# Shaping a nanobody against a bacterial Pleckstrin homology domain-containing protein

A glutamate projects from a helix of the target, a bacterial Pleckstrin homology domain-containing protein, and places a negative charge beside a strand with exposed backbone and a patch of nonpolar side chains. A nanobody (VHH) directed at this site was altered in rounds, each applying swaps to the parent, the best design up to that point. All structures and outcomes described here were computed from models of the interface, not measured.

Target sequence: MGLLSGILGNASEAKSDIIEKELKTMLIDGEAVEKAYKLIRDLIIVTNRRLIVVDKQGVTGKKVDYLTVPFSKINRFSKESAGTLDLDQEMKIWVNGKVEPLAFKFKRDANIDDFYRVLSKSIL

Starting nanobody: QLQLVESGGGLVQAGGSMRLSCAASGTISIFTMGWHRQAPGKQRELVAKILGSTTDYDDSVKGRFTISRDNTKNTVYLQMNSLKVEDTAVYYCAAYKLFSPEPDYWGQGTQVTVSS

In silico complex, binder last:
Amino acid sequence: MGLLSGILGNASEAKSDIIEKELKTMLIDGEAVEKAYKLIRDLIIVTNRRLIVVDKQGVTGKKVDYLTVPFSKINRFSKESAGTLDLDQEMKIWVNGKVEPLAFKFKRDANIDDFYRVLSKSIL
Amino acid sequence: QLQLVESGGGLVQAGGSMRLSCAASGTISIFTMGWHRQAPGKQRELVAKILGSTTDYDDSVKGRFTISRDNTKNTVYLQMNSLKVEDTAVYYCAAYKLFSPEPDYWGQGTQVTVSS
């Protein structure tokens, strides 16, 4: 069966257009998208300056939260290694000023290792 | 709503070089940009694509073609070196929406003809 995103199929096409429109207004001069990840519940947009975490979860799909995490504010990060039978892996990112990490769940085919490398390049 | 206009095509001798340009009507900094080509009687095929600093090339052009972009000018380039007769095609600029597997926007195309 084809992939259905979100709660509403037609709303997911409209939500994608809204996200692209919002991203255009959020980027500053000299900022460009470098990578984008579609996760189980979130989108992660990596620019040359920051992470933008897009939370598209919601019953109606009408609200989208955009969290900016500048690379300079990332303290540390971790990923789980895959177990033999465990298909989902968790990435944790600690941001200065918060005790609890941001947590992101990746499906097996969602390139968690690529994201780990991208974070490494952006922060180190 | 993004409009793409290619330029720089024409006739070139085998072994020569040519640079294609693609001017976009708006901001391209959030899009994957690409070049496709269609030789006579063939299907359109991907040549190269770029997102941020990451590039990807078809094996037939790897090492000879270079895709680049200037986001301040909303322009994408294809530098084609060591051209071969089999590179003869109409070249199309394309843009992909985020997570789109296929181009959402196309240019009109520019002809490149490589003569022996």

That glutamate, E20, initially met I30 of the binder's CDR1 and K97 and L98 of its CDR3. Binder S29 and G52 made backbone hydrogen bonds to the target strand at V33, while binder F99 lay against target A36, Y37, K38 and L43. All swaps refer to binder positions.

1. S29L + G52L was predicted to diminish binding sharply, and the starting design remained the parent. Both original residues had bonded to the backbone of target V33, but the variant could not be placed reliably. Leucine may have crowded the strand where glycine had allowed a close approach, although the effects of the swaps could not be separated.

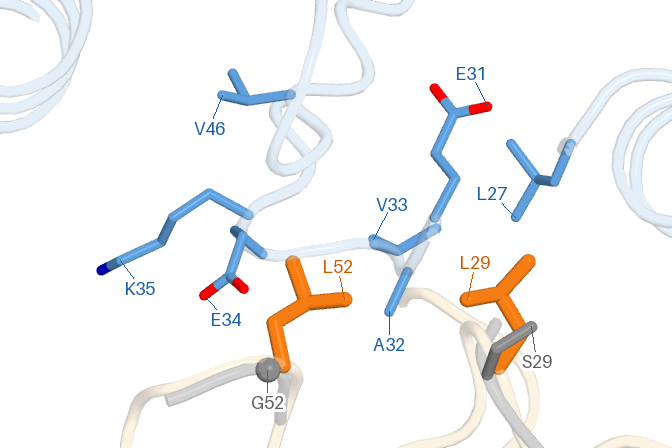
S29L + G52L laid onto the parent's pose near target A32, V33 and E34, with old side chains in gray, new ones in orange and target residues in blue. In every panel, a dashed line is a polar contact in that particular model; a bond that most other predictions lack is treated as absent in the text.

2. S53G + K97G was computed to be unfavorable. Binder G53 kept a backbone hydrogen bond to target E34 but lacked the one made by the serine hydroxyl. At position 97, glycine gave up the salt bridge to target D17 and scarcely reached E20. Either loss of a polar partner for these acidic residues could have mattered.

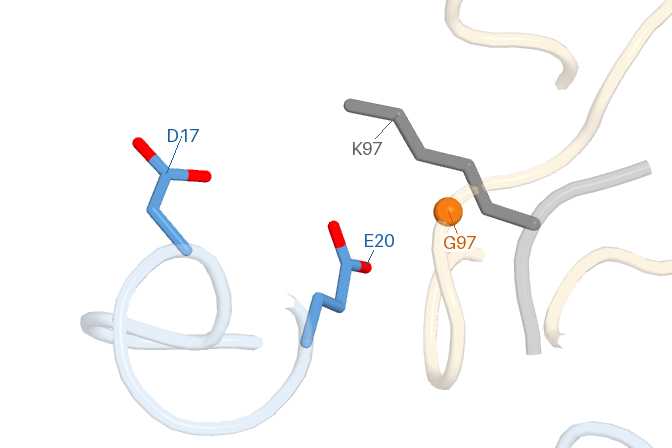
K97G beside target D17 and E20.

3. With S53F + F99I, the nanobody was expected to be a weaker binder. The hydroxyl bond to target E34 again disappeared. Binder I99 still touched target A36, K38 and L43 but not Y37, suggesting that a shorter, branched side chain covered this patch less fully than a flat ring.

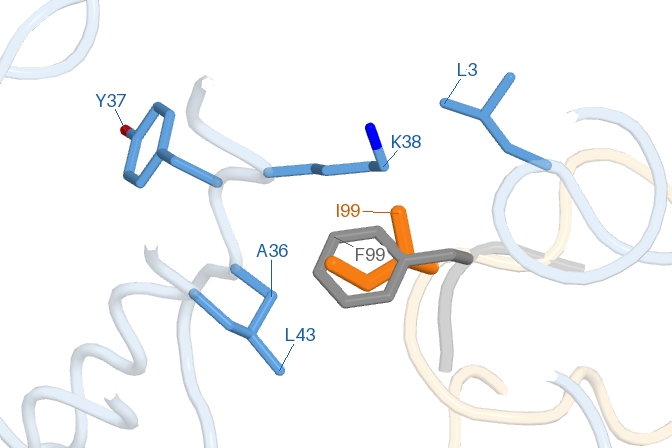
F99I among target A36, Y37, K38 and L43.

4. S29N + K97V left predicted binding about the same and was not retained. Binder N29 added a hydrogen bond to the backbone of target E31, whereas V97 stayed against target E20 but could not pair with D17. A gain in one loop may have offset a loss in the other.

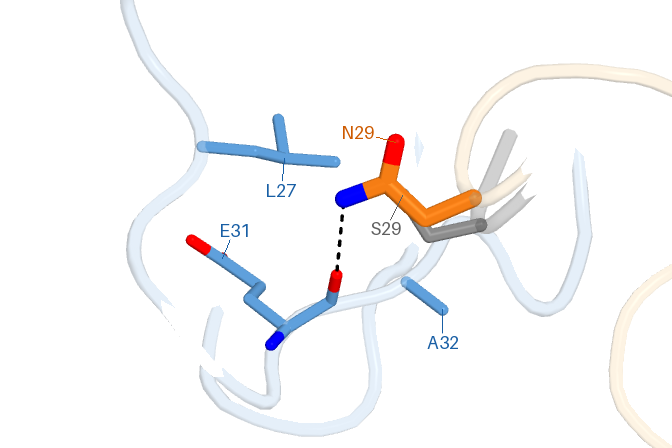
S29N near target L27, E31 and A32.

5. S29G + L51D made the design far less likely to bind, by the model. In the parent, S29 had rested on target A32, and L51 on target V33 and E34. No dependable pose emerged for the variant. Plausibly, aspartate was repelled by target E34, while glycine loosened CDR1.

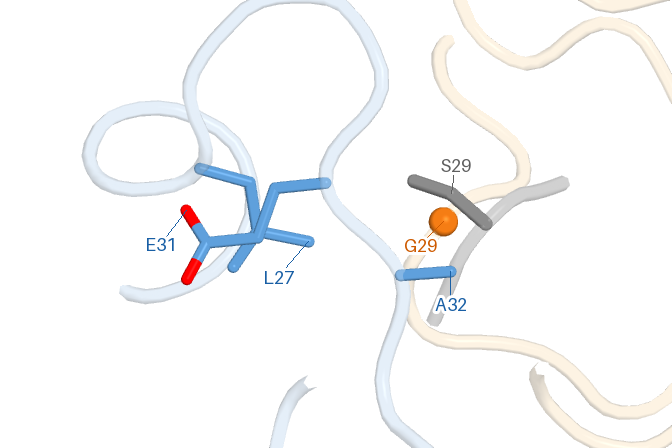
S29G with target L27, E31 and A32.

6. S53W + F99E was computed to be strongly unfavorable, and the binding geometry became uncertain. Tryptophan replaced a small hydrogen-bonding partner of target E34, and glutamate replaced the ring covering target A36 and L43. Burying a charge on that patch would probably be costly, even with target K38 nearby.

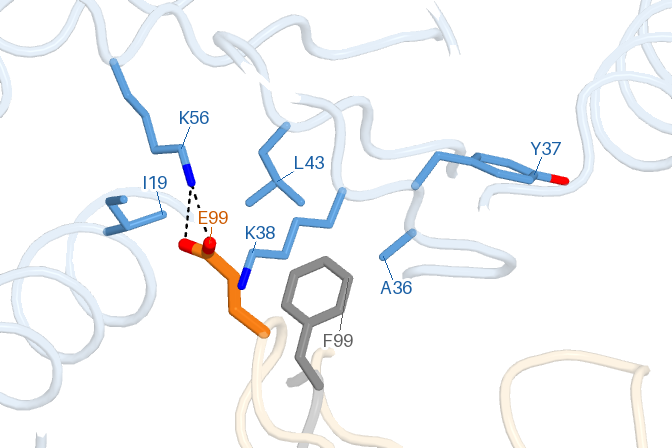
F99E near target A36, Y37, K38 and L43.

7. I30T + L51G was predicted to diminish binding. Binder T30 gained a hydrogen bond to target E20 and contact with L23, but left L27 and V33. Binder G51 only grazed target V33 and E34, and F31 lost its hold on target K24. New bonds from binder G52 and T54 to target E34 apparently did not repay the lost nonpolar packing.

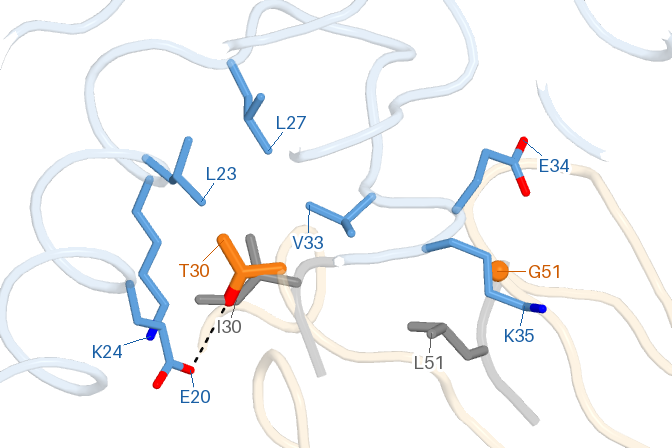
I30T + L51G with target E20, L23, K24, V33 and E34.

8. T27S + S29N was predicted to boost binding, and the variant became the parent. As in round 4, binder N29 reached the backbone of target E31 while preserving the contacts with A32 and V33, although I30 now drew away from target L27. Binder position 27 had no steady contact before or after. The longer amide side chain was thus the likelier contributor, though it was not tested alone.

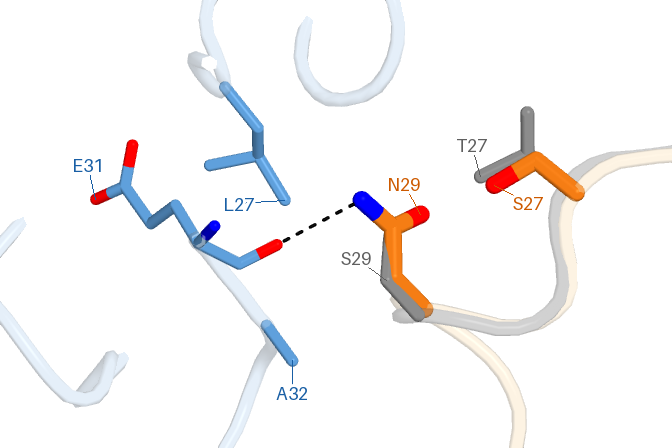
T27S + S29N shown with target L27, E31 and A32.

9. N29L + I30V gave what was expected to be a weaker binder. Leucine retained the backbone bond to target V33 and touched L27, but lost the bond to E31 and the contact with A32. Binder V30 met the same target residues as isoleucine had, so the contacts pointed mainly to the missing amide.

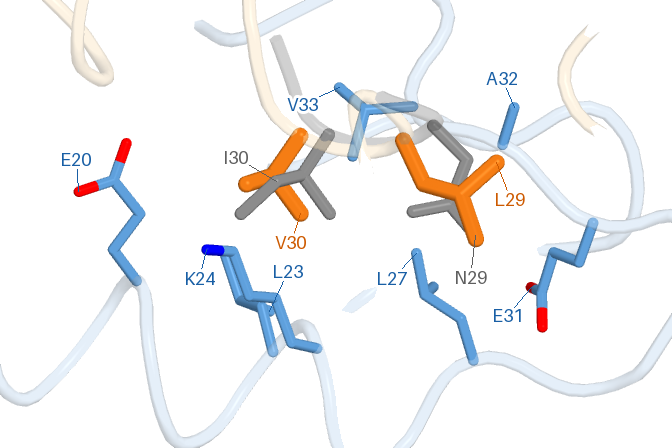
N29L + I30V near target E20, K24, L27, E31 and V33.

10. F31Y + K97R was computed to be favorable, and both swaps were carried forward. Binder Y31 still lay on target K24, and its hydroxyl added hydrogen bonds to E20 and K24. Binder R97 formed salt bridges with both target D17 and E20, where lysine had paired only with D17, in keeping with the broader reach of a guanidinium group. Together these gains seemed to outweigh the loss of packing between binder L98 and target E20.

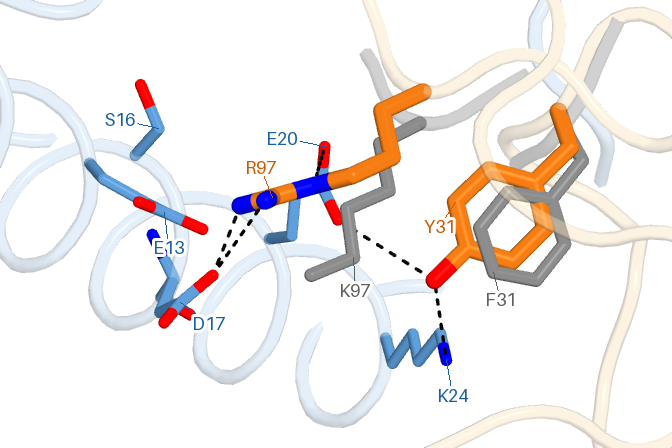
F31Y + K97R beside target D17, E20 and K24.

11. After T54D + P101E, the nanobody was less likely to bind, by the model. Neither original residue had made steady contact. Binder D54 gained a salt bridge to target K35, E101 found no lasting partner, and L98 settled back against target E20. These contacts did not explain the decline.

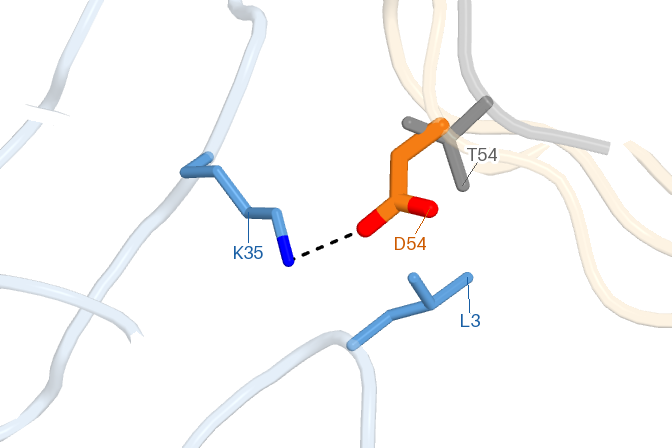
T54D with target L3 and K35.

12. I30V + T54D was predicted to diminish binding greatly. The pose shifted, with binder V30 trading target E20 for L23 while keeping K24 and V33. Binder D54 leaned on target K35 and again paired with its charge. The cost of stripping water from the aspartate may have exceeded the value of that bridge, but the shift made the cause hard to assign.

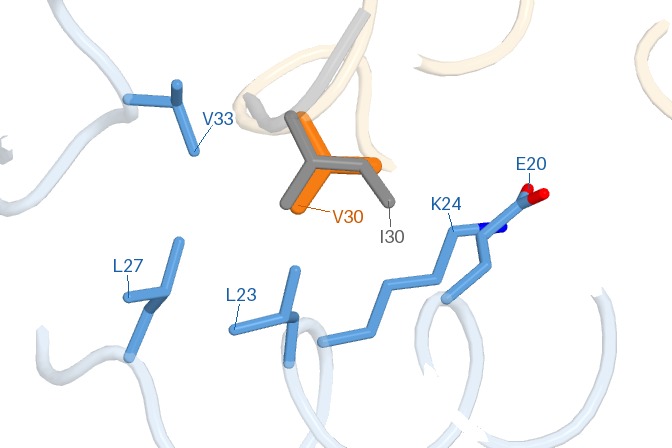
I30V among target E20, L23, K24 and V33.

13. I30V + D104N was computed to be unfavorable. Valine again moved from target E20 toward L23, and binder position 104 had no steady contact in either form. Although binder Y31 gained packing against target E20, R97 lost its own, and L98 lost its backbone hydrogen bond there. A looser CDR3 grip on the helix was a possible cause.

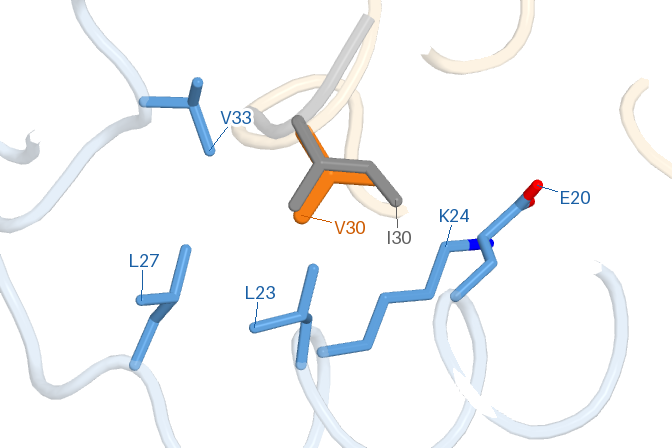
I30V near target E20, L23, K24, L27 and V33.

14. I30V + T32V was expected to give a stronger binder, and this design became the parent. The pose shifted and engaged the target's nonpolar N-terminal loop: binder V32 met target L8, where threonine had made no steady contact, while binder K49 and L51 reached target L4 and I7, respectively. Binder V30 now touched only target L23 and K24. In exchange, binder R97 lost its salt bridge to target D17, and L98 its backbone bond to target E20. Since I30V had fared poorly with other partners, the benefit probably came from T32V or from the combination.

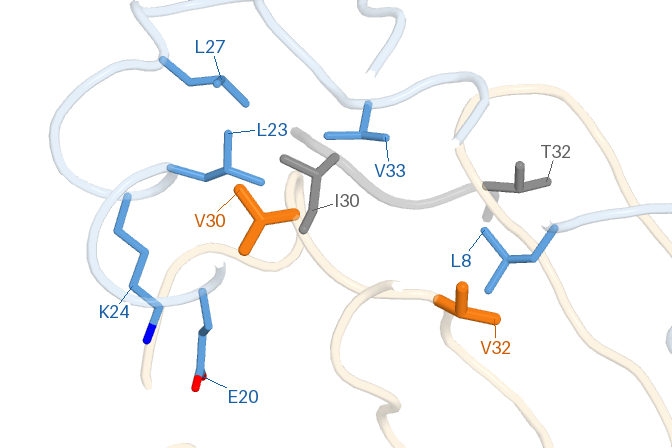
I30V + T32V with target L8, L23, K24 and V33.

15. T54D + P101E, applied to this parent, made binding far less likely, by the model. Binder T54 had only brushed target E34 and K35, whereas aspartate bridged to K35; position 101 moved from target S12 to G9. Binder R97 recovered its bridge to target D17, but L98 left target I45 and F99 lost its backbone bond to target E13. The added charge pairs appeared to be poor compensation for a less well seated CDR3.

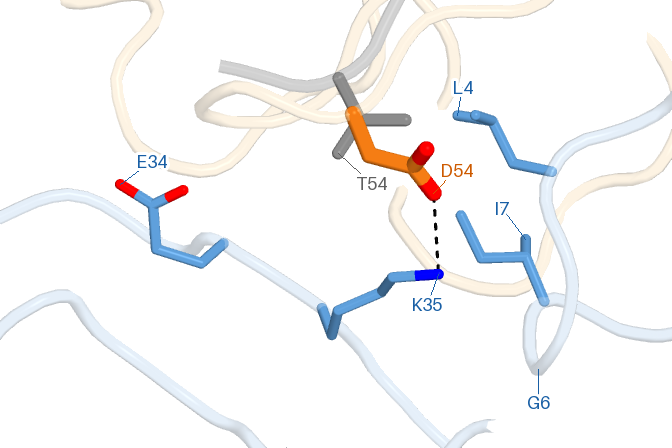
T54D near target L4, I7, E34 and K35.

16. S27T + P101E was computed to be roughly neutral, so the parent was kept. Binder position 27 still lacked a steady partner, and E101 merely skimmed target G9 where proline had rested on S12. Binder F99 lost target E13 and K49 lost target L4, while V30 gained target L27. This tolerance suggested that T54D, more than P101E or the lost bond to target E13, lay behind the decline in round 15.

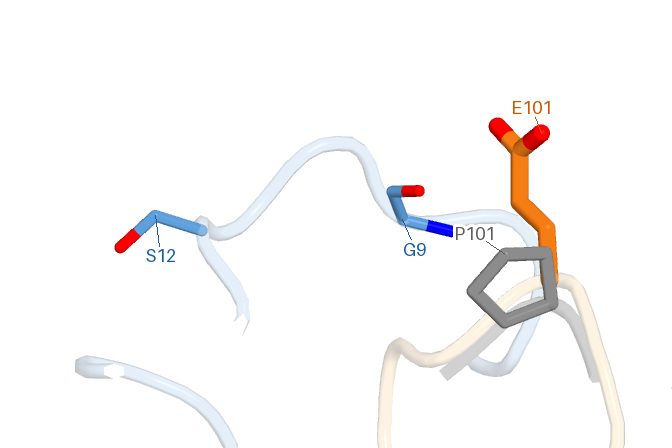
P101E beside target G9 and S12.

17. T54V + F99Y was expected to yield a much weaker binder, for which no reliable pose was found. In the parent, F99 had been surrounded by target E13, A36, Y37, K38, L43 and I45. An added hydroxyl may have lacked room or a bonding partner there, but an effect of valine on CDR2 could not be excluded.

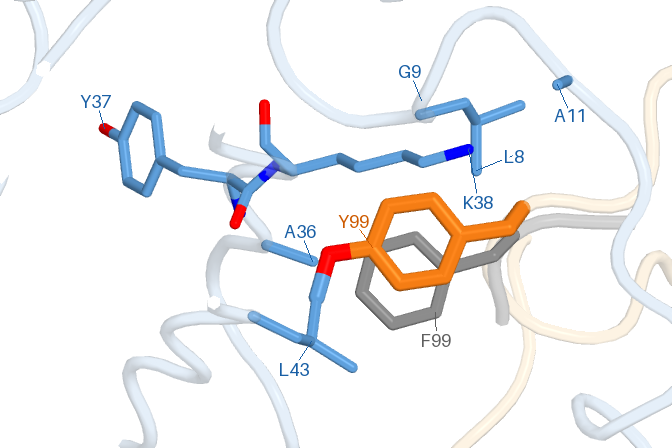
F99Y among target L8, A36, Y37, K38 and L43.

18. V30I + L51H was predicted to diminish binding severely. Binder L51 had spanned target I7, V33, E34 and K35, whereas histidine touched only K35. The pose shifted and earlier contacts returned, including binder I30 on target E20 and V33 and the bridge from R97 to target D17, while K49 left target L4. The more polar histidine, perhaps aided by the larger isoleucine, seemed to release the target's N-terminal loop.

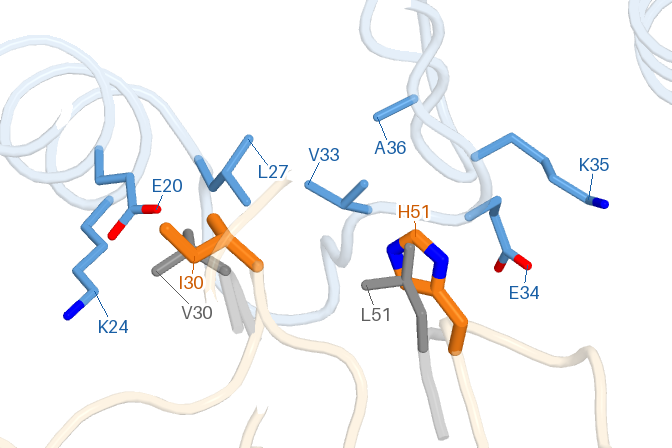
V30I + L51H with target E20, K24, V33, E34 and K35.

The best design overall came from round 14. It carried T27S + S29N + I30V + F31Y + T32V + K97R, had a confidently modelled interface, and was expected to be a far stronger binder than the starting nanobody.

Final nanobody: QLQLVESGGGLVQAGGSMRLSCAASGSINVYVMGWHRQAPGKQRELVAKILGSTTDYDDSVKGRFTISRDNTKNTVYLQMNSLKVEDTAVYYCAAYRLFSPEPDYWGQGTQVTVSS

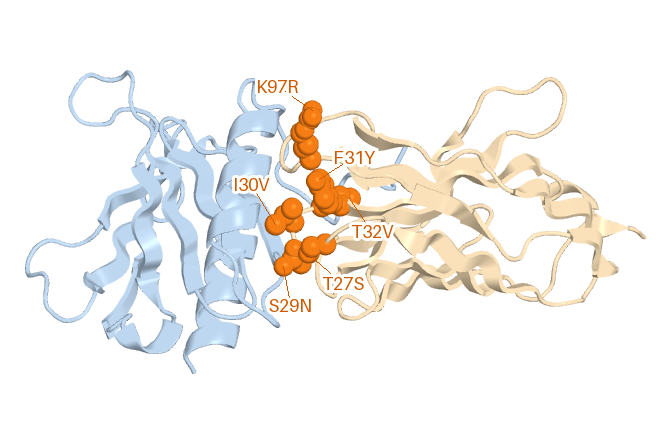
The whole final complex, with the target in pale blue, the binder in pale orange and the side chains that differ from the start as orange spheres.

Taken together, the predictions favored a binder that met the target's charged helix with polar groups and its nonpolar surfaces with hydrophobic side chains. At the helix, they favored tyrosine at binder position 31, bonding to target E20 and K24, together with arginine at 97, pairing with E20. Along the strand, the preferred arrangement had asparagine at 29 for the backbone of target E31, and kept the small G52 and S53 in CDR2. Nonpolar contact came from binder L51 across target I7 and V33, binder L98 and F99 around target A36 and I45, and valines at 30 and 32 against target L23 and L8, respectively.

Because swaps came in pairs, the cautions remain inferences. The predictions argued against replacing binder F99, even with tyrosine, against glycine or polar residues at 51, and against bulk at 52 or 53. Valine at 30 was favored only alongside valine at 32. Aspartate at 54 was disfavored in every pairing tried, even though it formed a salt bridge with target K35 each time.